How do you cover a greasy patch of helix that has charged side chains all around its edge? That is the problem at this site on a nucleotidyltransferase family protein from an unclassified Xanthobacter, and the binder is an 81-residue helical miniprotein. All structures and binding effects here are computed; none has been measured.

Target: MIDKIREAVRFWAASQPLVSEVWLFGSRAKGVSRPGSDVDLAIVISASGEGVRLAFWIENADRWKAELSRQLGLDVSVNHLDWSRSVGIVAEAVRKDGQRLYLRAGD

Starting binder: MIKKEIKKYIKKYKKYKSSEKEKKIEAAKKIIELTKKLKHPLADMYARAGEDILFALENNTISPIILELAVEKFFKKIENL

The predicted pose of the binder on its target:
Amino acid sequence: MIDKIREAVRFWAASQPLVSEVWLFGSRAKGVSRPGSDVDLAIVISASGEGVRLAFWIENADRWKAELSRQLGLDVSVNHLDWSRSVGIVAEAVRKDGQRLYLRAGD
Amino acid sequence: MIKKEIKKYIKKYKKYKSSEKEKKIEAAKKIIELTKKLKHPLADMYARAGEDILFALENNTISPIILELAVEKFFKKIENL
């Protein structure tokens, strides 16, 4: 259920200082998932500079996948989403069918 | 093996000068292609990260110094798969 996924994602993201948004997309966001379907998450990083965000993503993505999979009890696909890029497969999928599960509060 | 070929193209990438961008791009494309062939749960995730690096190389969207930081982290991760 998306509400349980949202709760787990919010709990996890609160402990990740540079994670600013998490979006659900893919089959679960479209409402066509099966019980064993992967959870497709797109993660937005708030660090300044596109290259810094990409480096941070590469450093942490394996740990984040493992942590989220453990908390959800499901396979999680983690995907980098960077809104500063004008094109991208993840960004297009999120714009089309995405649901935002987490937004870090501002100042 | 696939890992040996990945290491071969990583070495090629590192030898090319920044002025040899087309050669770097070709090496990066080979590395990404080979990464997709690894039988590892994280292979597809890292291949997508490599595609982001390739996009930046092709389109000059990231300064070379910062991009090479991301490239170094990428190489380190895939060499340990």

The binder meets the site mainly through helices 3 and 4, covering target Leu54, Ala55 and Ile58 and making polar contacts with target Glu59, Asp62, Asn79 and Arg85. Each candidate is built on the baseline, meaning the best design so far, and compared with it.

When L42F/I66A is introduced, predicted binding weakens. On helix 3, Phe42 lies against target Asp62 and Lys65 as leucine does, and on helix 4, Ala66 still reaches target Gly51. Binder Lys73 loses target Ala55, but the contacts otherwise explain little.

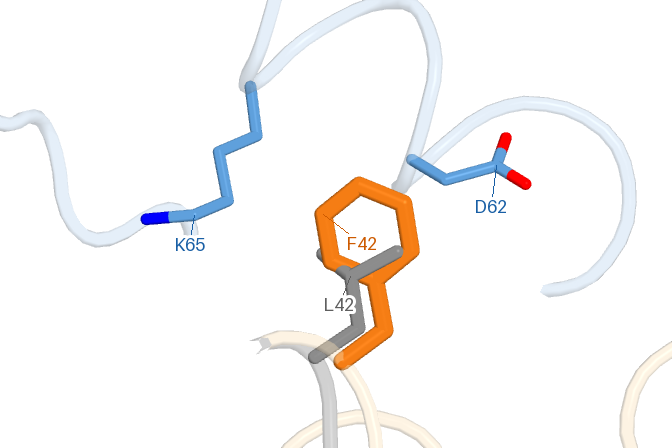
L42F beside target Asp62 and Lys65, with the old side chain gray, the new one orange and target residues blue. Throughout, dashed lines are the polar contacts of just the one model drawn; the text goes by what most predictions agree on, which may be fewer bonds.

Versus the baseline, M45I/F55Y is predicted to be a far stronger binder. On helix 3, Met45 touches target Trp57, Ala61 and Asp62, whereas Ile45 touches target Trp57 and Val78. Tyr55 gives up phenylalanine's contact with target Arg85. A branched hydrocarbon may suit the nonpolar surface at Val78, although neither substitution is tested alone. Both carry forward.

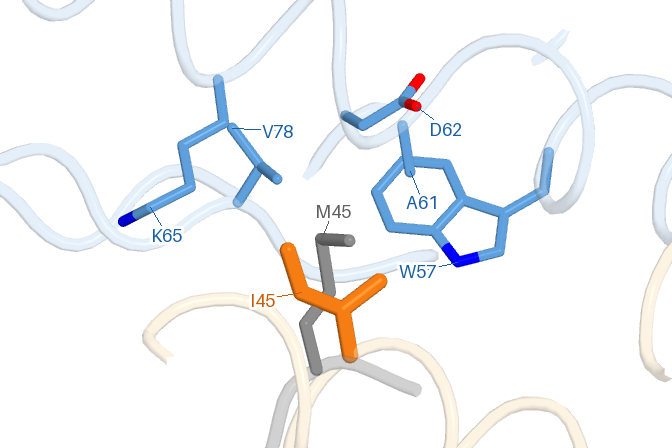
M45I among target Trp57, Ala61, Asp62, Lys65 and Val78.

The sequence containing L42N/K73L is expected to bind more tightly. Asn42 replaces leucine's packing with a hydrogen bond to target Lys65, which also bonds to the backbone of binder Pro41. On helix 4, Leu73 sacrifices a salt bridge to target Glu59 but rests against that residue, Ala55 and Ile58. Each side chain plausibly matches its surroundings better, and the pair joins the baseline.

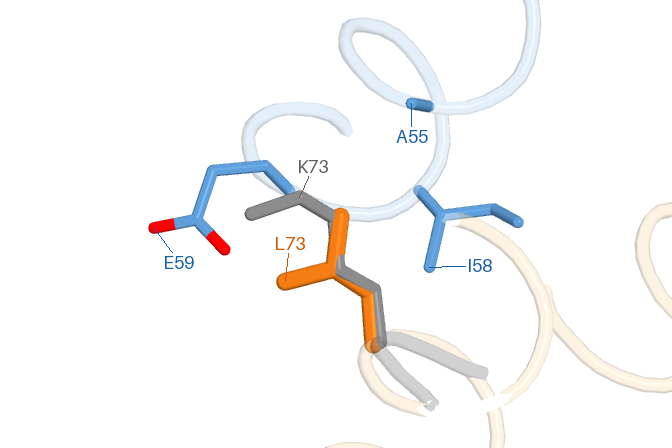
K73L beside target Ala55, Ile58 and Glu59.

With S18D/Y46H in place, the binder roughly matches the baseline in predicted binding. Loop position 18 has no lasting target contact either way, and on helix 3, His46 preserves tyrosine's hydrogen bond to target Asp62. That aspartate gains a bond from binder Asn42 and loses its salt bridge with binder Lys77, perhaps an even trade. Neither substitution is kept.

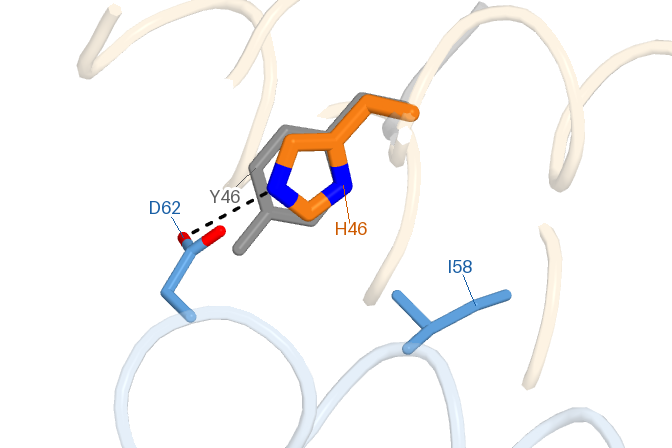
Y46H near target Ile58 and Asp62.

Y46F/K77L sends predicted binding sharply down, leaving no reliable model of the complex. Phe46 lacks the hydroxyl that bonds to target Asp62. Leu77, on helix 4, can reproduce neither lysine's salt bridge to that residue nor its hydrogen bond to the target's Glu59 backbone. Removing both polar groups probably leaves this acidic edge poorly partnered.

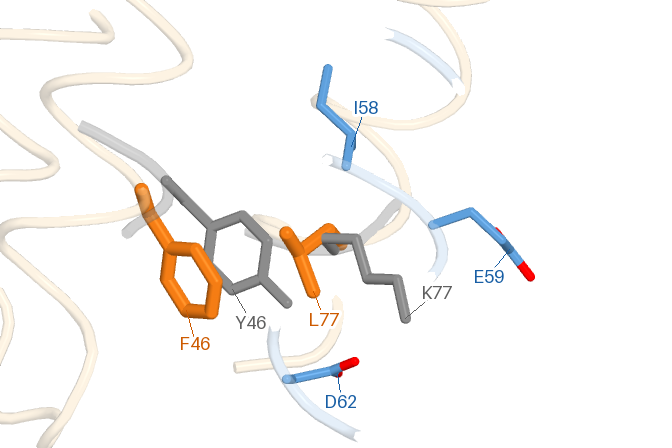
Y46F/K77L overlaid on the earlier design's pose, with target Ile58, Glu59 and Asp62.

When I66E/A70I is introduced, computed binding is essentially unchanged. Glu66 keeps target Gly51 and swaps packing against target Val52 for a hydrogen bond to its backbone. A turn along helix 4, Ile70 touches target Gly51 and Leu54, where alanine touches Ala55. This stretch seems to tolerate another arrangement, but the baseline stays.

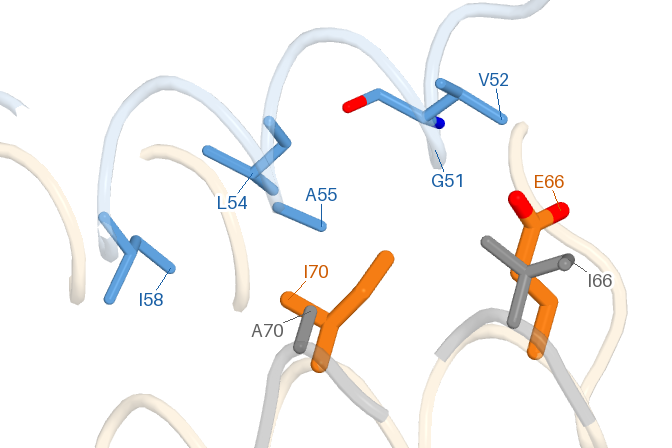
I66E/A70I with target Gly51, Val52, Leu54, Ala55 and Ile58.

Versus the baseline, N42Q/K77Y is predicted to be a much weaker binder, and its placement is uncertain. Glutamine lengthens the side chain that bonds to target Lys65, while tyrosine puts a neutral ring where lysine pairs with target Asp62. Either could disrupt this polar corner.

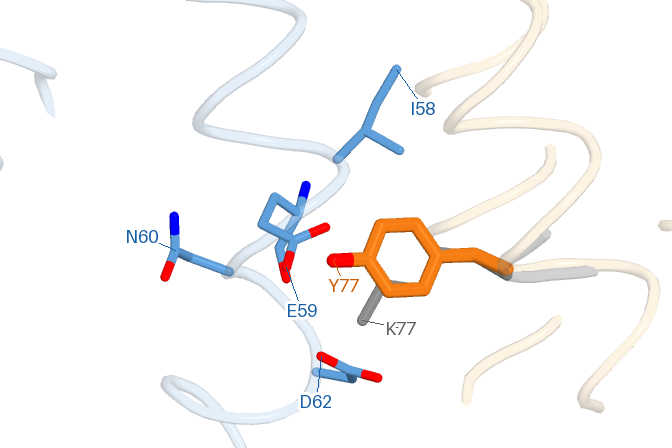
K77Y superimposed on the earlier design's pose, near target Ile58, Glu59, Asn60 and Asp62.

The sequence containing Y46Q/I62M is expected to bind far more loosely. Glutamine can hydrogen bond but may not reach target Asp62 as tyrosine does, and flexible methionine replaces a loop isoleucine resting on target Gly51. With no dependable structure, the cause stays open.

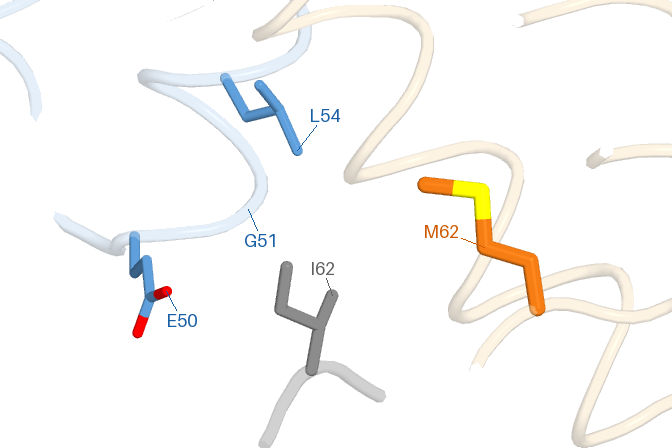
I62M placed on the earlier design's pose, beside target Glu50, Gly51 and Leu54.

With Y46M/I66F in place, the binder is predicted to underperform the baseline. Phe66 keeps isoleucine's partners, target Gly51 and Val52. Met46, however, loses the hydrogen bond to target Asp62 and only grazes target Ile58, while binder Asn42 lets go of target Lys65. The missing polar contacts are the likelier explanation.

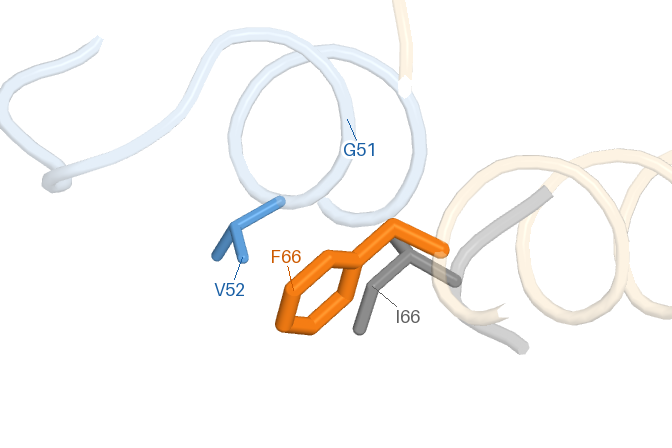
I66F against target Gly51 and Val52.

R48Q/I66K brings predicted binding down. On helix 3, Arg48 hydrogen bonds to Asn79 on a target strand, but the shorter Gln48 finds no stable partner. Lys66 merely brushes target Gly51 and Val52, where isoleucine sits snugly. Both losses could contribute.

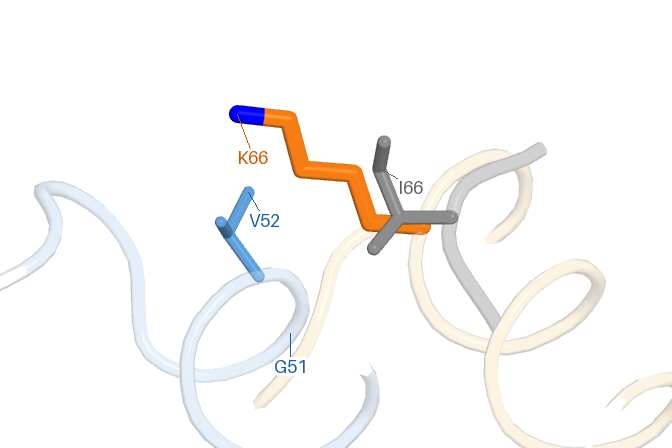
I66K beside target Gly51 and Val52.

When Y46D/K77G is introduced, predicted binding is greatly weakened, and no trustworthy bound arrangement emerges. Asp46 would put negative charge near target Asp62 just as Gly77 removes the neighbouring positive charge. Glycine may also loosen helix 4.

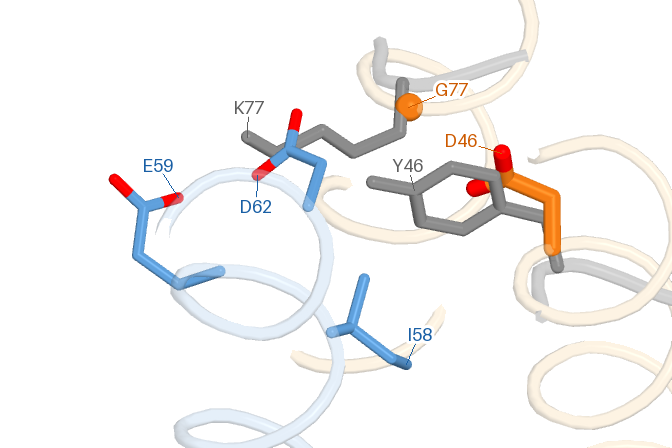
Y46D/K77G mapped onto the earlier design's pose, with target Ile58, Glu59 and Asp62.

Versus the baseline, L69E/L73F is computed to be a far weaker binder, with no convincing docked position. Both leucines on helix 4 cover target Ala55, and Leu73 also meets target Ile58 and Glu59. Burying a carboxylate here would likely be costly, and a rigid phenyl ring may not fit.

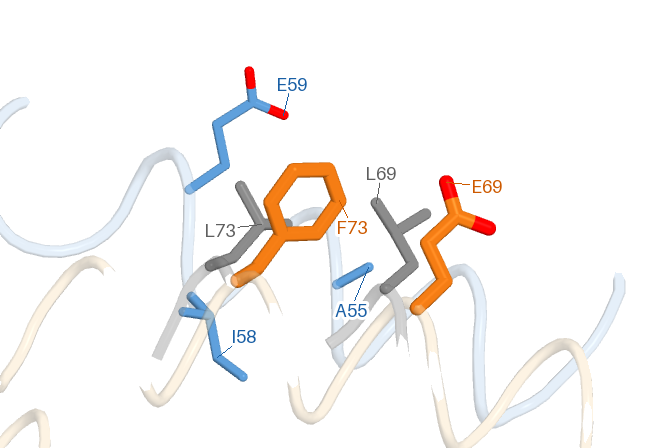
L69E/L73F with target Ala55, Ile58 and Glu59.

The sequence containing A49W/I53L is expected to bind much more loosely and cannot be placed with confidence. On helix 3, Ala49 sits directly against target Ile58, while Ile53 only skims target Leu54 and Ile58. Crowding by tryptophan is a reasonable guess, though Leu53 could contribute.

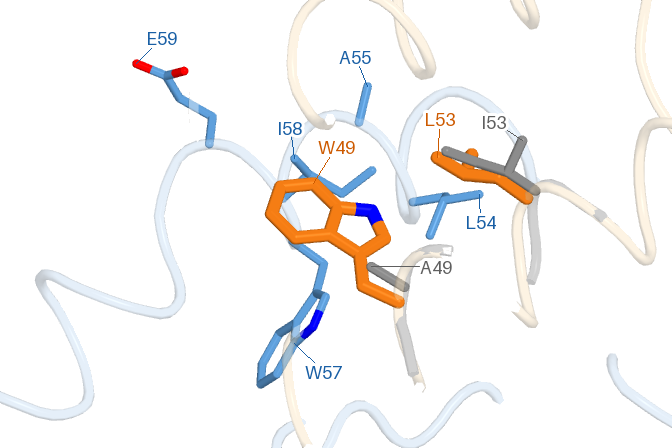
A49W/I53L overlaid on the earlier design's pose, with target Leu54, Ala55, Trp57, Ile58 and Glu59.

With A49L/L73M in place, modelled binding falls short of the baseline. Leu49 reaches target Trp57 as well as Ile58, but Met73 loses target Ile58, and binder Pro41 and Asn42 both lose their bonds to target Lys65. Extra bulk at position 49 may shift the binder enough to spoil contacts elsewhere.

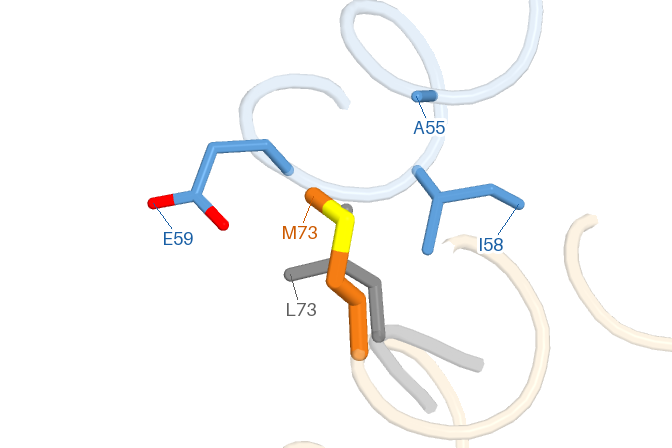
L73M beside target Ala55, Ile58 and Glu59.

D52N/I66V drives predicted binding far below the baseline. On helix 3, Asn52 still touches target Leu54 and hydrogen bonds to target Arg85, but aspartate's salt bridge is gone. The smaller Val66 keeps target Gly51 and loses Val52. Neutral hydrogen bonds may be a poor replacement for the charge pair, although the lost packing confounds that reading.

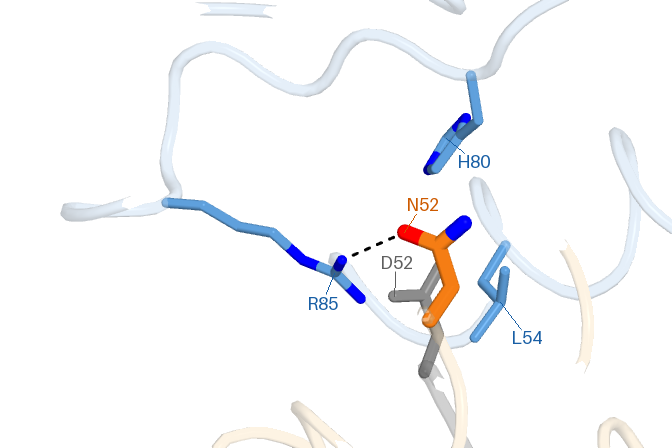
D52N among target Leu54, His80 and Arg85.

When I45V/I62N is introduced, computed binding weakens greatly. Val45 touches target Ala61 instead of Val78. In the loop, Asn62 trades packing against target Gly51 for a bond to its backbone and contact with target Glu50. Binder Ala49 also loses target Ile58, and binder Asn42 loses target Lys65, suggesting that helix 3 is seated less well.

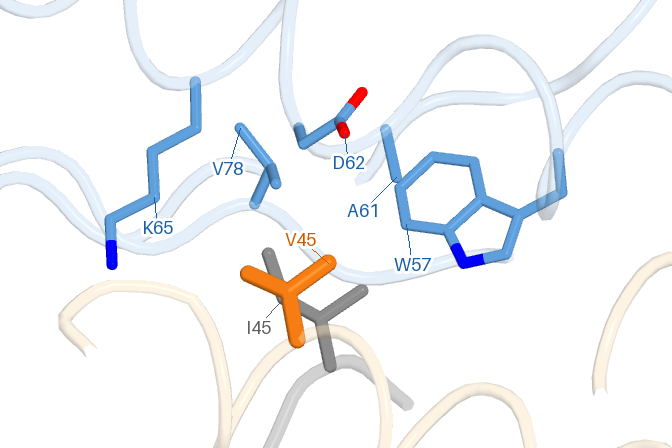
I45V with target Trp57, Ala61, Asp62, Lys65 and Val78.

Versus the baseline, R48L/T61D is predicted to be much the weaker binder. Leu48 cannot make arginine's hydrogen bond and hardly reaches target Asn79. In the loop, Asp61 puts a negative charge close to target Glu50, which threonine only brushes. Repulsion plausibly compounds the lost bond.

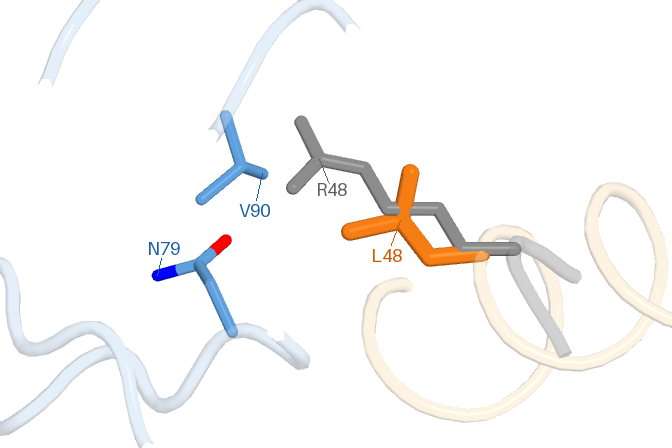
R48L near target Asn79 and Val90.

The sequence containing P41F/L73G is expected to bind more loosely. Phe41 retains the loop's backbone bond to target Lys65, although neighbouring Asn42 loses its own. Gly73 gives up leucine's coverage of target Ala55 and Glu59 and scarcely meets Ile58, probably leaving a gap and a more flexible helix.

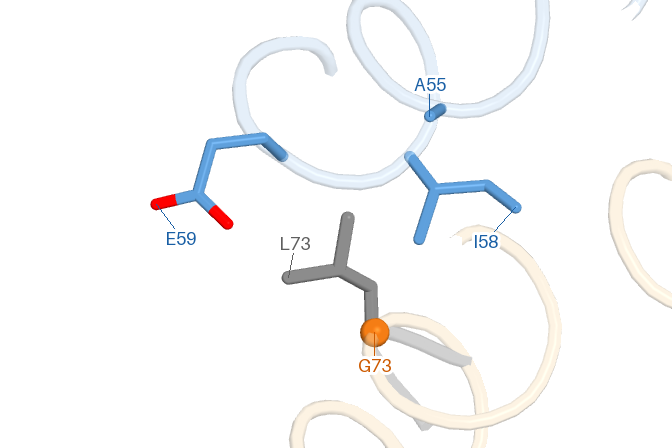
L73G beside target Ala55, Ile58 and Glu59.

The best design overall is therefore L42N/M45I/F55Y/K73L, which has a confidently modelled interface and is predicted to bind far better than the start.

Final binder: MIKKEIKKYIKKYKKYKSSEKEKKIEAAKKIIELTKKLKHPNADIYARAGEDILYALENNTISPIILELAVELFFKKIENL

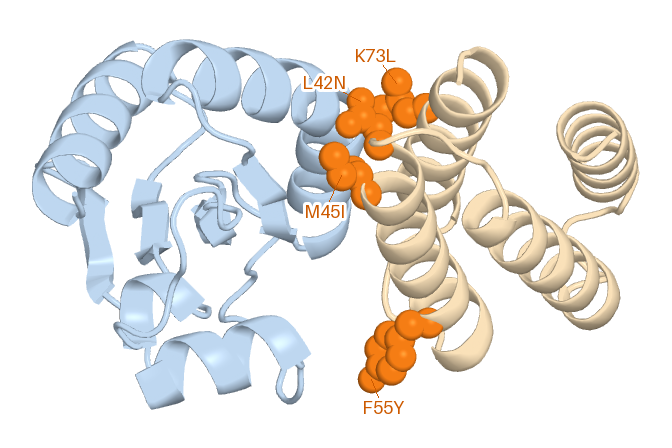
The final complex, with the target pale blue, the binder pale orange and side chains that differ from the start as orange spheres.

So what does this target want? Substitutions come in pairs here, so individual preferences are inferences. In the middle, the predictions favor fitted aliphatic side chains: binder Ile45 against target Val78, a small Ala49 against target Ile58, and Leu69 and Leu73 over target Ala55. Binder Ile62 and Ile66 cover target Gly51, though Glu66 is tolerated alongside Ile70.

Around the edge, they favor specific polar partners: binder Asn42 for target Lys65, Arg48 for target Asn79, Asp52 for target Arg85, tyrosine or histidine at 46 for target Asp62, and Lys77 for target Asp62 and the Glu59 backbone. They argue against stripping those polar groups, adding bulk at binder position 49, trimming positions 45 or 73, and placing acids at 46, 61 or 69.